Client: My target is the allergen Tha p 1 from Thaumetopoea pityocampa: GETYSDKYDTIDVNEVLQSERLLKGYVECLLDKGRCTPDGKELKDTLPDALEHECSKCTEKQKSGADTVIRHLVNKRPELWKELAVKYDPENIYQERYKDRLESVKEH

My starting design is a 90-residue minibinder: SSEEERRRRRRRLLRIYFRMQRLINRIIERLVNGDDGDFGDDFDDFFGDDFDDDDFDDDDFDVDNQDLRFMLSHLIKQRNVVLAQLAALQ

Co-folded model of the target and the binder:
């Protein structure tokens, strides 16, 4: 089927994760606590659908980027992961549905 | 109308472009010349500006040069995406 727009696929998530100010900016956008950049708004608008459908409409770069971001947040920034989970997975549906994958990224 | 929506989108993208370019220029100045007191204001204008004065984090104003290089690389890529979107609206 169709995929989400690839116009931001040139963005390197590792750069965002290594800059505290960029990471804070995106997280606050997702939490509705700050202004969103255009790519941040696209992410915010797309995120619920991607969670419901296991990123089936994601490009390969988006899947790889999501994996990188999830590994970082779970392992290095669990406080941010918790805040995002409260907003986007308040009933713990997705964390339970994807439990085995989430457990695999918690190594170390 | 469809044409009016296109014009609104173009104006929004232009505002975003100029805000990004200003921030990029401030980062370059800070990397080249050292301290630039305008950096924090331009960053907050782009990301988190007007709603809550407590959103300003003065303790983070003195980001190190490596953080600035990551920010610059990221912002240049974002600016290029905005330029491509503007070109598509011509």
């Amino acid at each position: 089927g169709e995929t989400y727009s690839d116009k931001y696929d040139t963005i390197d998530v590792n750069e965002v994760l290594q800059s505290e100010r960029l990471l804070k900016g995106y997280v606050e956008c997702l939490l509705d606590k700050g202004r969103c950049t255009p790519d941040g708004k696209e992410l915010k608008d797309t995120l619920p659908d991607a969670l419901e459908h296991e990123c089936s409409k994601c490009t390969e770069k988006q899947k790889s980027g999501a994996d990188t971001v999830i590994r970082h947040l779970v392992n290095k920034r669990p406080e941010l992961w918790k805040e995002l989970a409260v907003k986007y997975d308040p009933e713990n549906i997705y964390q339970e549905r994807y439990k085995d994958r989430l457990e695999s990224v918690k190594e170390h | 109308s469809s044409e009016e929506e296109r014009r609104r989108r173009r104006r929004r993208l232009l505002r975003i472009y100029f805000r990004m370019q200003r921030l990029i220029n401030r980062i370059i100045e800070r990397l080249v010349n050292g301290d630039d007191g305008d950096f924090g204001d331009d960053f907050d204008d782009f990301f988190g500006d007007d709603f809550d004065d407590d959103d300003f984090d003065d303790d983070d104003f003195d980001v190190d040069n490596q953080d600035l290089r990551f920010m610059l690389s990221h912002l240049i890529k974002q600016r290029n995406v905005v330029l491509a979107q503007l070109a598509a609206l011509q």

Where do they meet?

Consultant: Every structure and binding change here comes from a computational prediction, not a measurement. The site centers on target I11, V16, L22 and Y26, a hydrophobic patch bordered by charged side chains, including target E15, R21 and D39.

Binder helix 3 puts H74 into that patch, with F70 and M71 nearby, while binder S73 and K77 engage target E15. Helix 2 lays F43, F46 and F47 across target R21, L22, G25 and T37.

Client: Does F47K help or hurt?

Consultant: It hurts predicted binding. In the parent, our best design so far, F47 rests against target L22, G25 and T37. With lysine, the binder has no reliable placement. A flexible, charged side chain is probably a poor substitute for a ring covering this largely nonpolar surface.

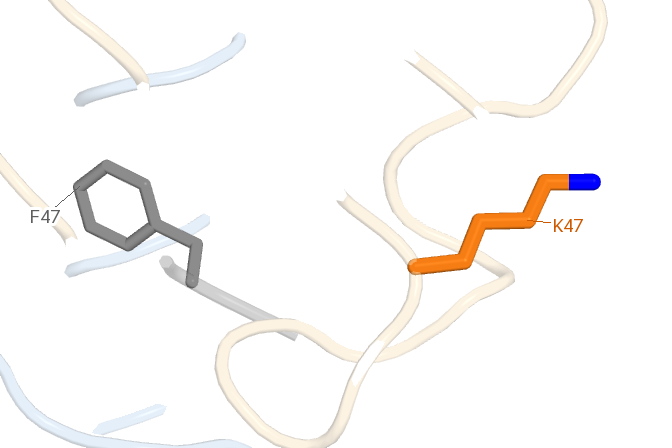
Close-up of F47K with the old binder laid onto the new pose; the old side chain is gray, the new one orange, and target residues, wherever drawn, blue. These views use one predicted model apiece and draw its polar contacts as dashes; the discussion ignores those that don't recur across predictions.

Client: Should I prioritize H74M when choosing which binders to make?

Consultant: There is no particular reason to; predicted binding is about the same, so the parent stays. H74 nestles among target I11, V16, L22 and Y26, with hydrogen bonds to target E15 and Y26. Methionine instead touches target Y8, I11 and D39 as the binder shifts. New packing by binder F43 and F47 may offset the losses.

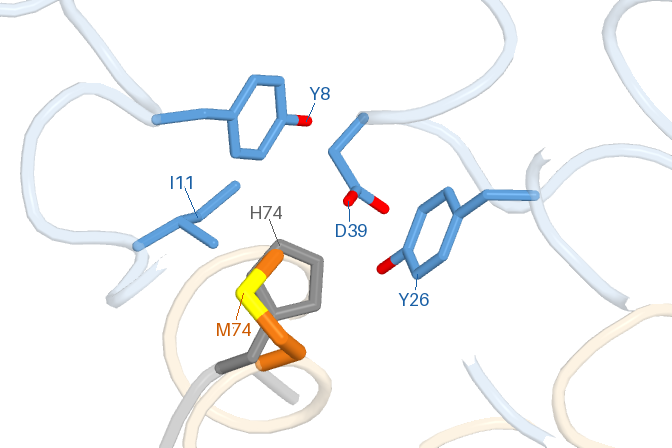
H74M with target Y8, I11, Y26 and D39, the old binder overlaid on the new pose.

Client: Is binding lower or higher after G40D+D67E+R69M?

Consultant: Far lower, by prediction. D67 in helix 3 hydrogen-bonds to target S19, while binder G40 and R69 have no stable partner on the target. The candidate finds no convincing pose, and the contacts cannot say which mutation is responsible.

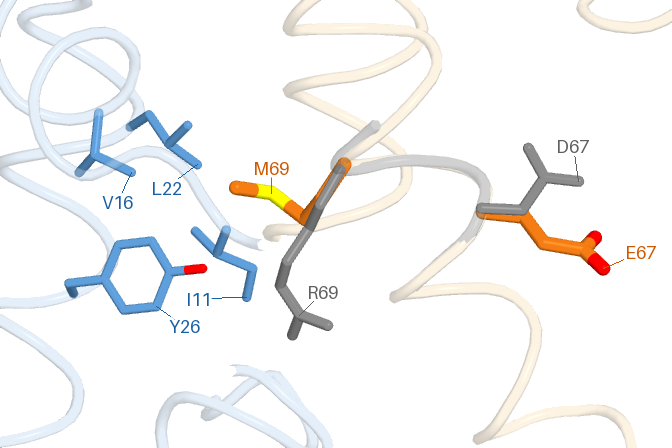
R69M and D67E with target I11, V16, L22 and Y26, the old binder overlaid on the new pose.

Client: Does D57Q+V81N help or hurt?

Consultant: Neither, in the model, and the parent stays. Loop position 57 makes no lasting contact either way. On helix 3, N81 keeps valine's packing against target Y8 and adds a hydrogen bond to the backbone of target K7, so this position appears to tolerate a small polar residue.

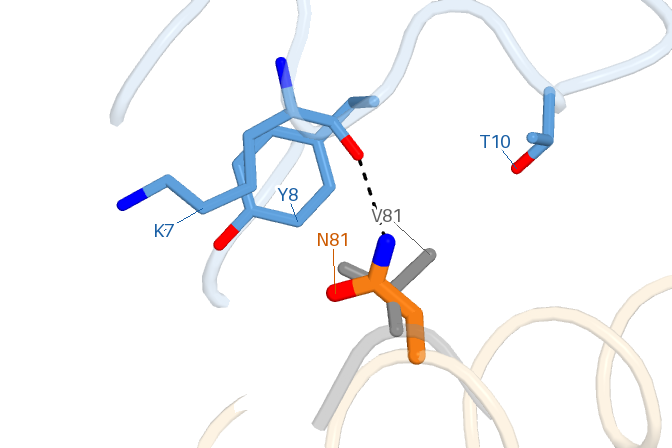
V81N with target K7, Y8 and T10.

Client: Should I prioritize H74N+K77F?

Consultant: No, predicted binding falls sharply. These helix 3 mutations remove both the histidine ring in the central patch and the salt bridge to target E15, and no dependable pose remains. Since methionine is tolerated at 74, losing histidine is probably not the whole explanation. Asparagine may be too small and polar, or the lost charge may matter.

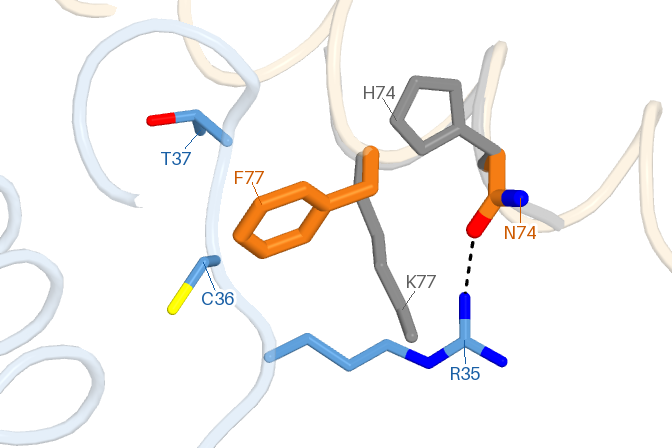
H74N and K77F with target R35, C36 and T37, the old binder overlaid on the new pose.

Client: Is binding lower or higher after F43T+D55R+K77H?

Consultant: It is predicted to be much lower. In the parent, F43 leans on target R21, K77 pairs with target E15, and loop residue D55 has no steady partner. The candidate's placement is uncertain. Threonine offers less packing surface and histidine is mostly uncharged, so both are plausible causes, though neither is isolated.

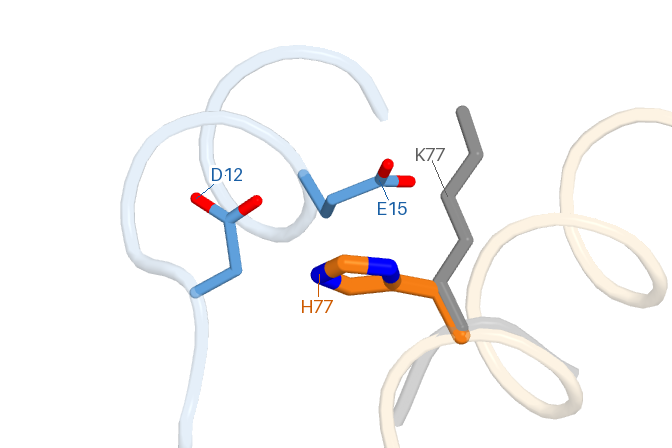
K77H with target D12 and E15, the old binder overlaid on the new pose.

Client: Does F47D+V81R help or hurt?

Consultant: It badly hurts modelled binding. The ring over target L22, G25 and T37 and the valine against target Y8 both give way to charges, leaving no trustworthy pose. Together with F47K, this suggests that binder position 47 tolerates neither charge, although V81R may contribute.

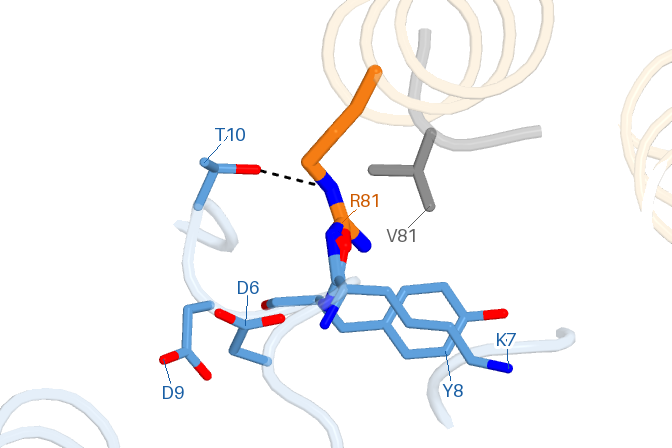
V81R with target D6, K7, Y8, D9 and T10.

Client: Does D55F deserve priority?

Consultant: Yes, though predicted binding rises only slightly. Where aspartate has no steady contact, phenylalanine reaches from the loop to target R21 and K24, whose long hydrocarbon stems plausibly suit a ring. Binder F47 also picks up target Y26. This candidate becomes the parent.

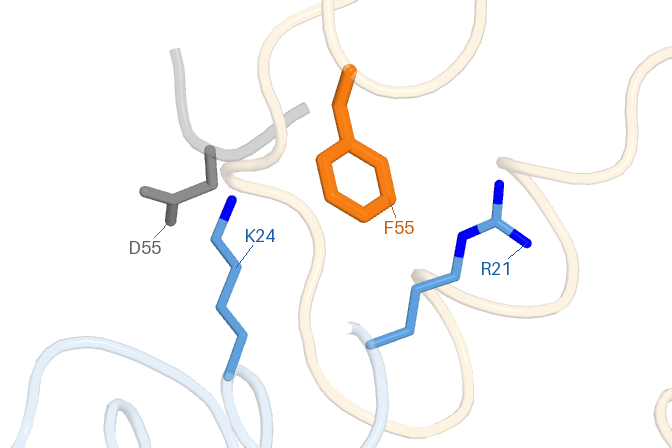
D55F with target R21 and K24, the old binder overlaid on the new pose.

Client: Is binding lower or higher after I16E+G48Q+F70G?

Consultant: Lower, as computed. I16 in helix 1 rests on target P38, G48 in a loop grazes target R35, and F70 covers target E15 and Q18. The candidate cannot be placed with confidence. Losing two hydrophobic side chains may explain this, and glycine could also loosen helix 3.

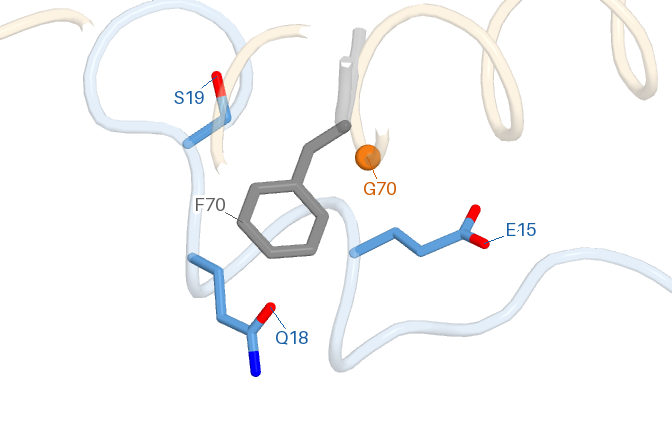
F70G with target E15, Q18 and S19.

Client: Does G40D+D67E help or hurt?

Consultant: It helps predicted binding slightly, and both mutations join the parent. D40 gives helix 2 a new salt bridge to target R21. E67 keeps the hydrogen bond to target S19 and, being one carbon longer, also reaches the backbone of target E20 and R21. Either could supply the gain.

This casts suspicion on R69M in the earlier triple, although that candidate also lacks D55F.

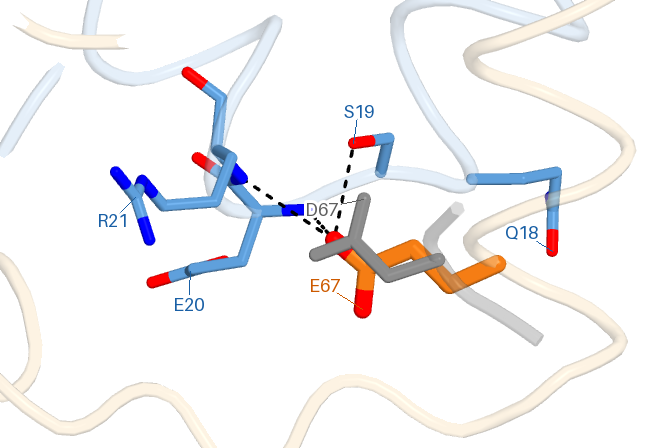
D67E with target Q18, S19, E20 and R21.

Client: Should I prioritize G37V+F55D+Q78L?

Consultant: Yes, predicted binding rises greatly, making this the parent. On helix 3, Q78 touches target I11 and hydrogen-bonds to target Y26 and D39. Leucine gives up those bonds and lies against target Y8 and D39, while binder F43 gains target L22 and binder F47 gains target Y26.

Loop position 37 makes no stable contact before or after. F55, which in the outgoing parent has moved to target R77, L80 and E83, reverts to aspartate and loses those contacts. Better nonpolar packing around L78 is a reasonable explanation, but the three mutations cannot be separated.

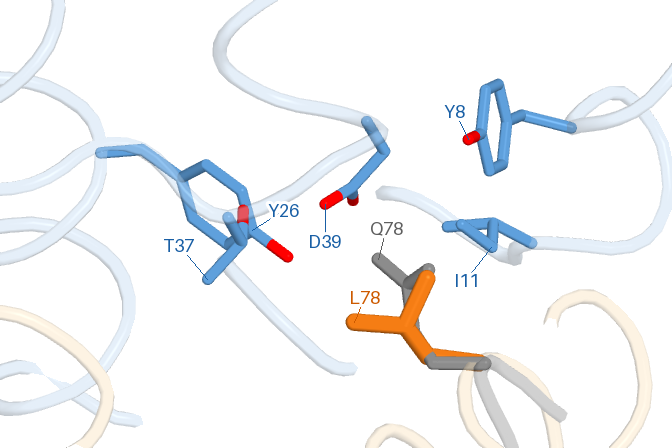
Q78L with target Y8, I11, Y26, T37 and D39.

Client: Is binding lower or higher after F46N?

Consultant: Far lower, in the prediction. F46 on helix 2 sits against target T37, and asparagine leaves the binder without a credible pose. That modest contact hardly explains so large a loss; the ring may also brace the neighboring phenylalanines.

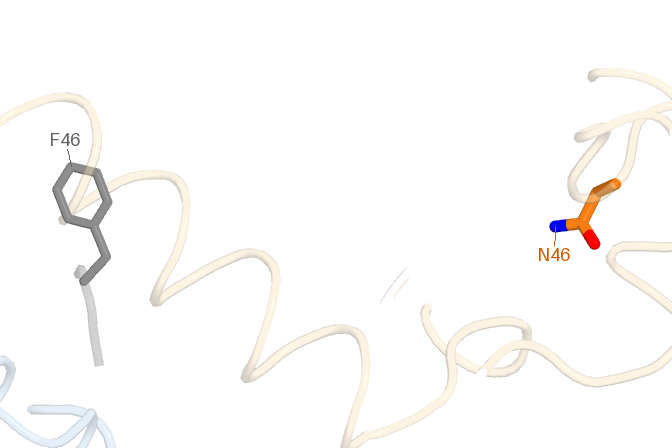
F46N, with the old binder overlaid on the new pose.

Client: Does D60T+K77R+Q85E help or hurt?

Consultant: Neither; expected binding is essentially unchanged, so the parent stays. R77 preserves the salt bridge to target E15 and adds a hydrogen bond to the backbone of target T10. Farther along helix 3, E85 trades a hydrogen bond to target Y8 for a salt bridge to target K7. Loop position 60, previously free, just brushes target R21. Such polar gains may count for little because water competes for them.

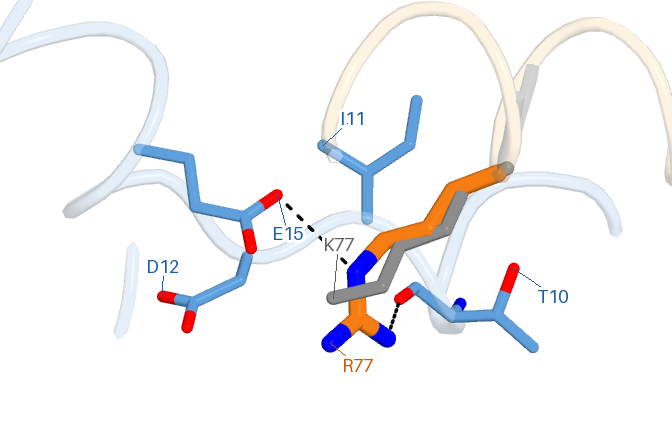
K77R with target T10, I11, D12 and E15.

Client: Should I prioritize S73H+L78H?

Consultant: No, computed binding falls steeply. H73 keeps serine's hydrogen bond to target E15, while H78 stays against target D39 but loses target Y8. That fits a preference for nonpolar packing at 78, though the extra bulk at 73 may also be costly.

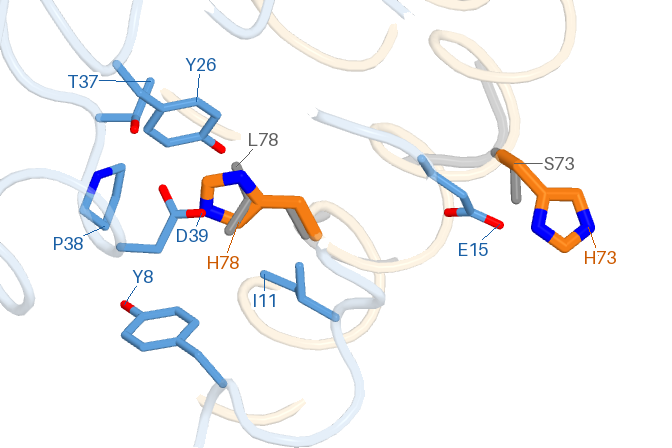
L78H and S73H with target residues including Y8, E15, Y26 and D39.

Client: Is binding lower or higher after D40Q+D58R?

Consultant: Neither; it is predicted to be about the same, and the parent stays. Q40 replaces the salt bridge to target R21 with a hydrogen bond, and loop position 58 remains unengaged. New salt bridges from binder D55 to target K24 and binder D60 to target R21 may compensate.

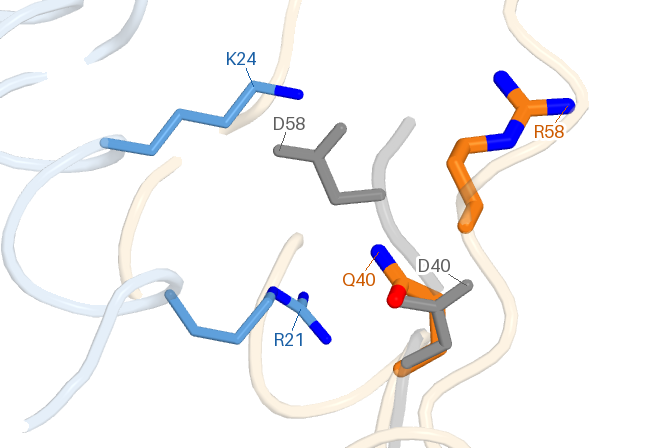
D40Q and D58R with target R21 and K24.

Client: Which design comes out best?

Consultant: The one carrying G37V+G40D+D67E+Q78L, with position 55 back to aspartate. Its interface is confidently modelled, and its predicted binding is far better than the starting design's.

Its sequence is: SSEEERRRRRRRLLRIYFRMQRLINRIIERLVNGDDVDFDDDFDDFFGDDFDDDDFDDDDFDVDNQELRFMLSHLIKLRNVVLAQLAALQ

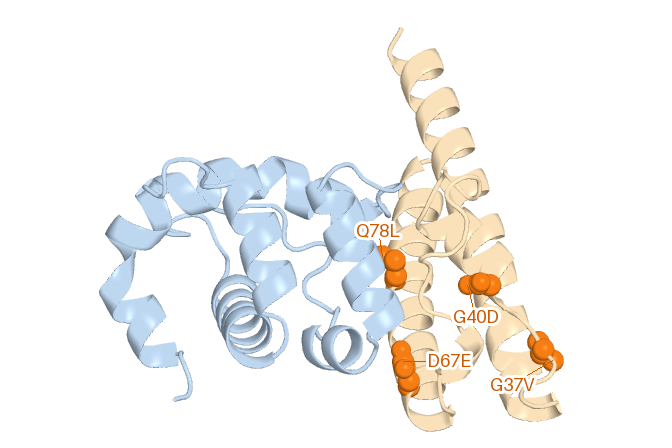
The final complex, with the target pale blue, the binder pale orange and the side chains that differ from the start as orange spheres.

Client: What does this target want from a binder?

Consultant: The predictions favor an aromatic face on helix 2, with F43, F46 and F47 covering target R21, L22, G25, Y26 and T37. Single mutations support F46 and F47 most directly. On helix 3, they favor histidine or methionine at 74 and, on evidence from combined mutations, leucine at 78 against target Y8 and a retained F70.

Around that core, they favor lysine or arginine at 77 facing target E15, glutamate at 67 reaching target S19 and the adjacent backbone, and aspartate or glutamine at 40 beside target R21. Further polar contacts at the edges bring little predicted gain.

They argue against a charge at 47 or a small polar residue at 46. Less certainly, because these mutations come in groups, they also disfavor R69M, F70G, removing the positive charge at 77, and placing histidines at both 73 and 78.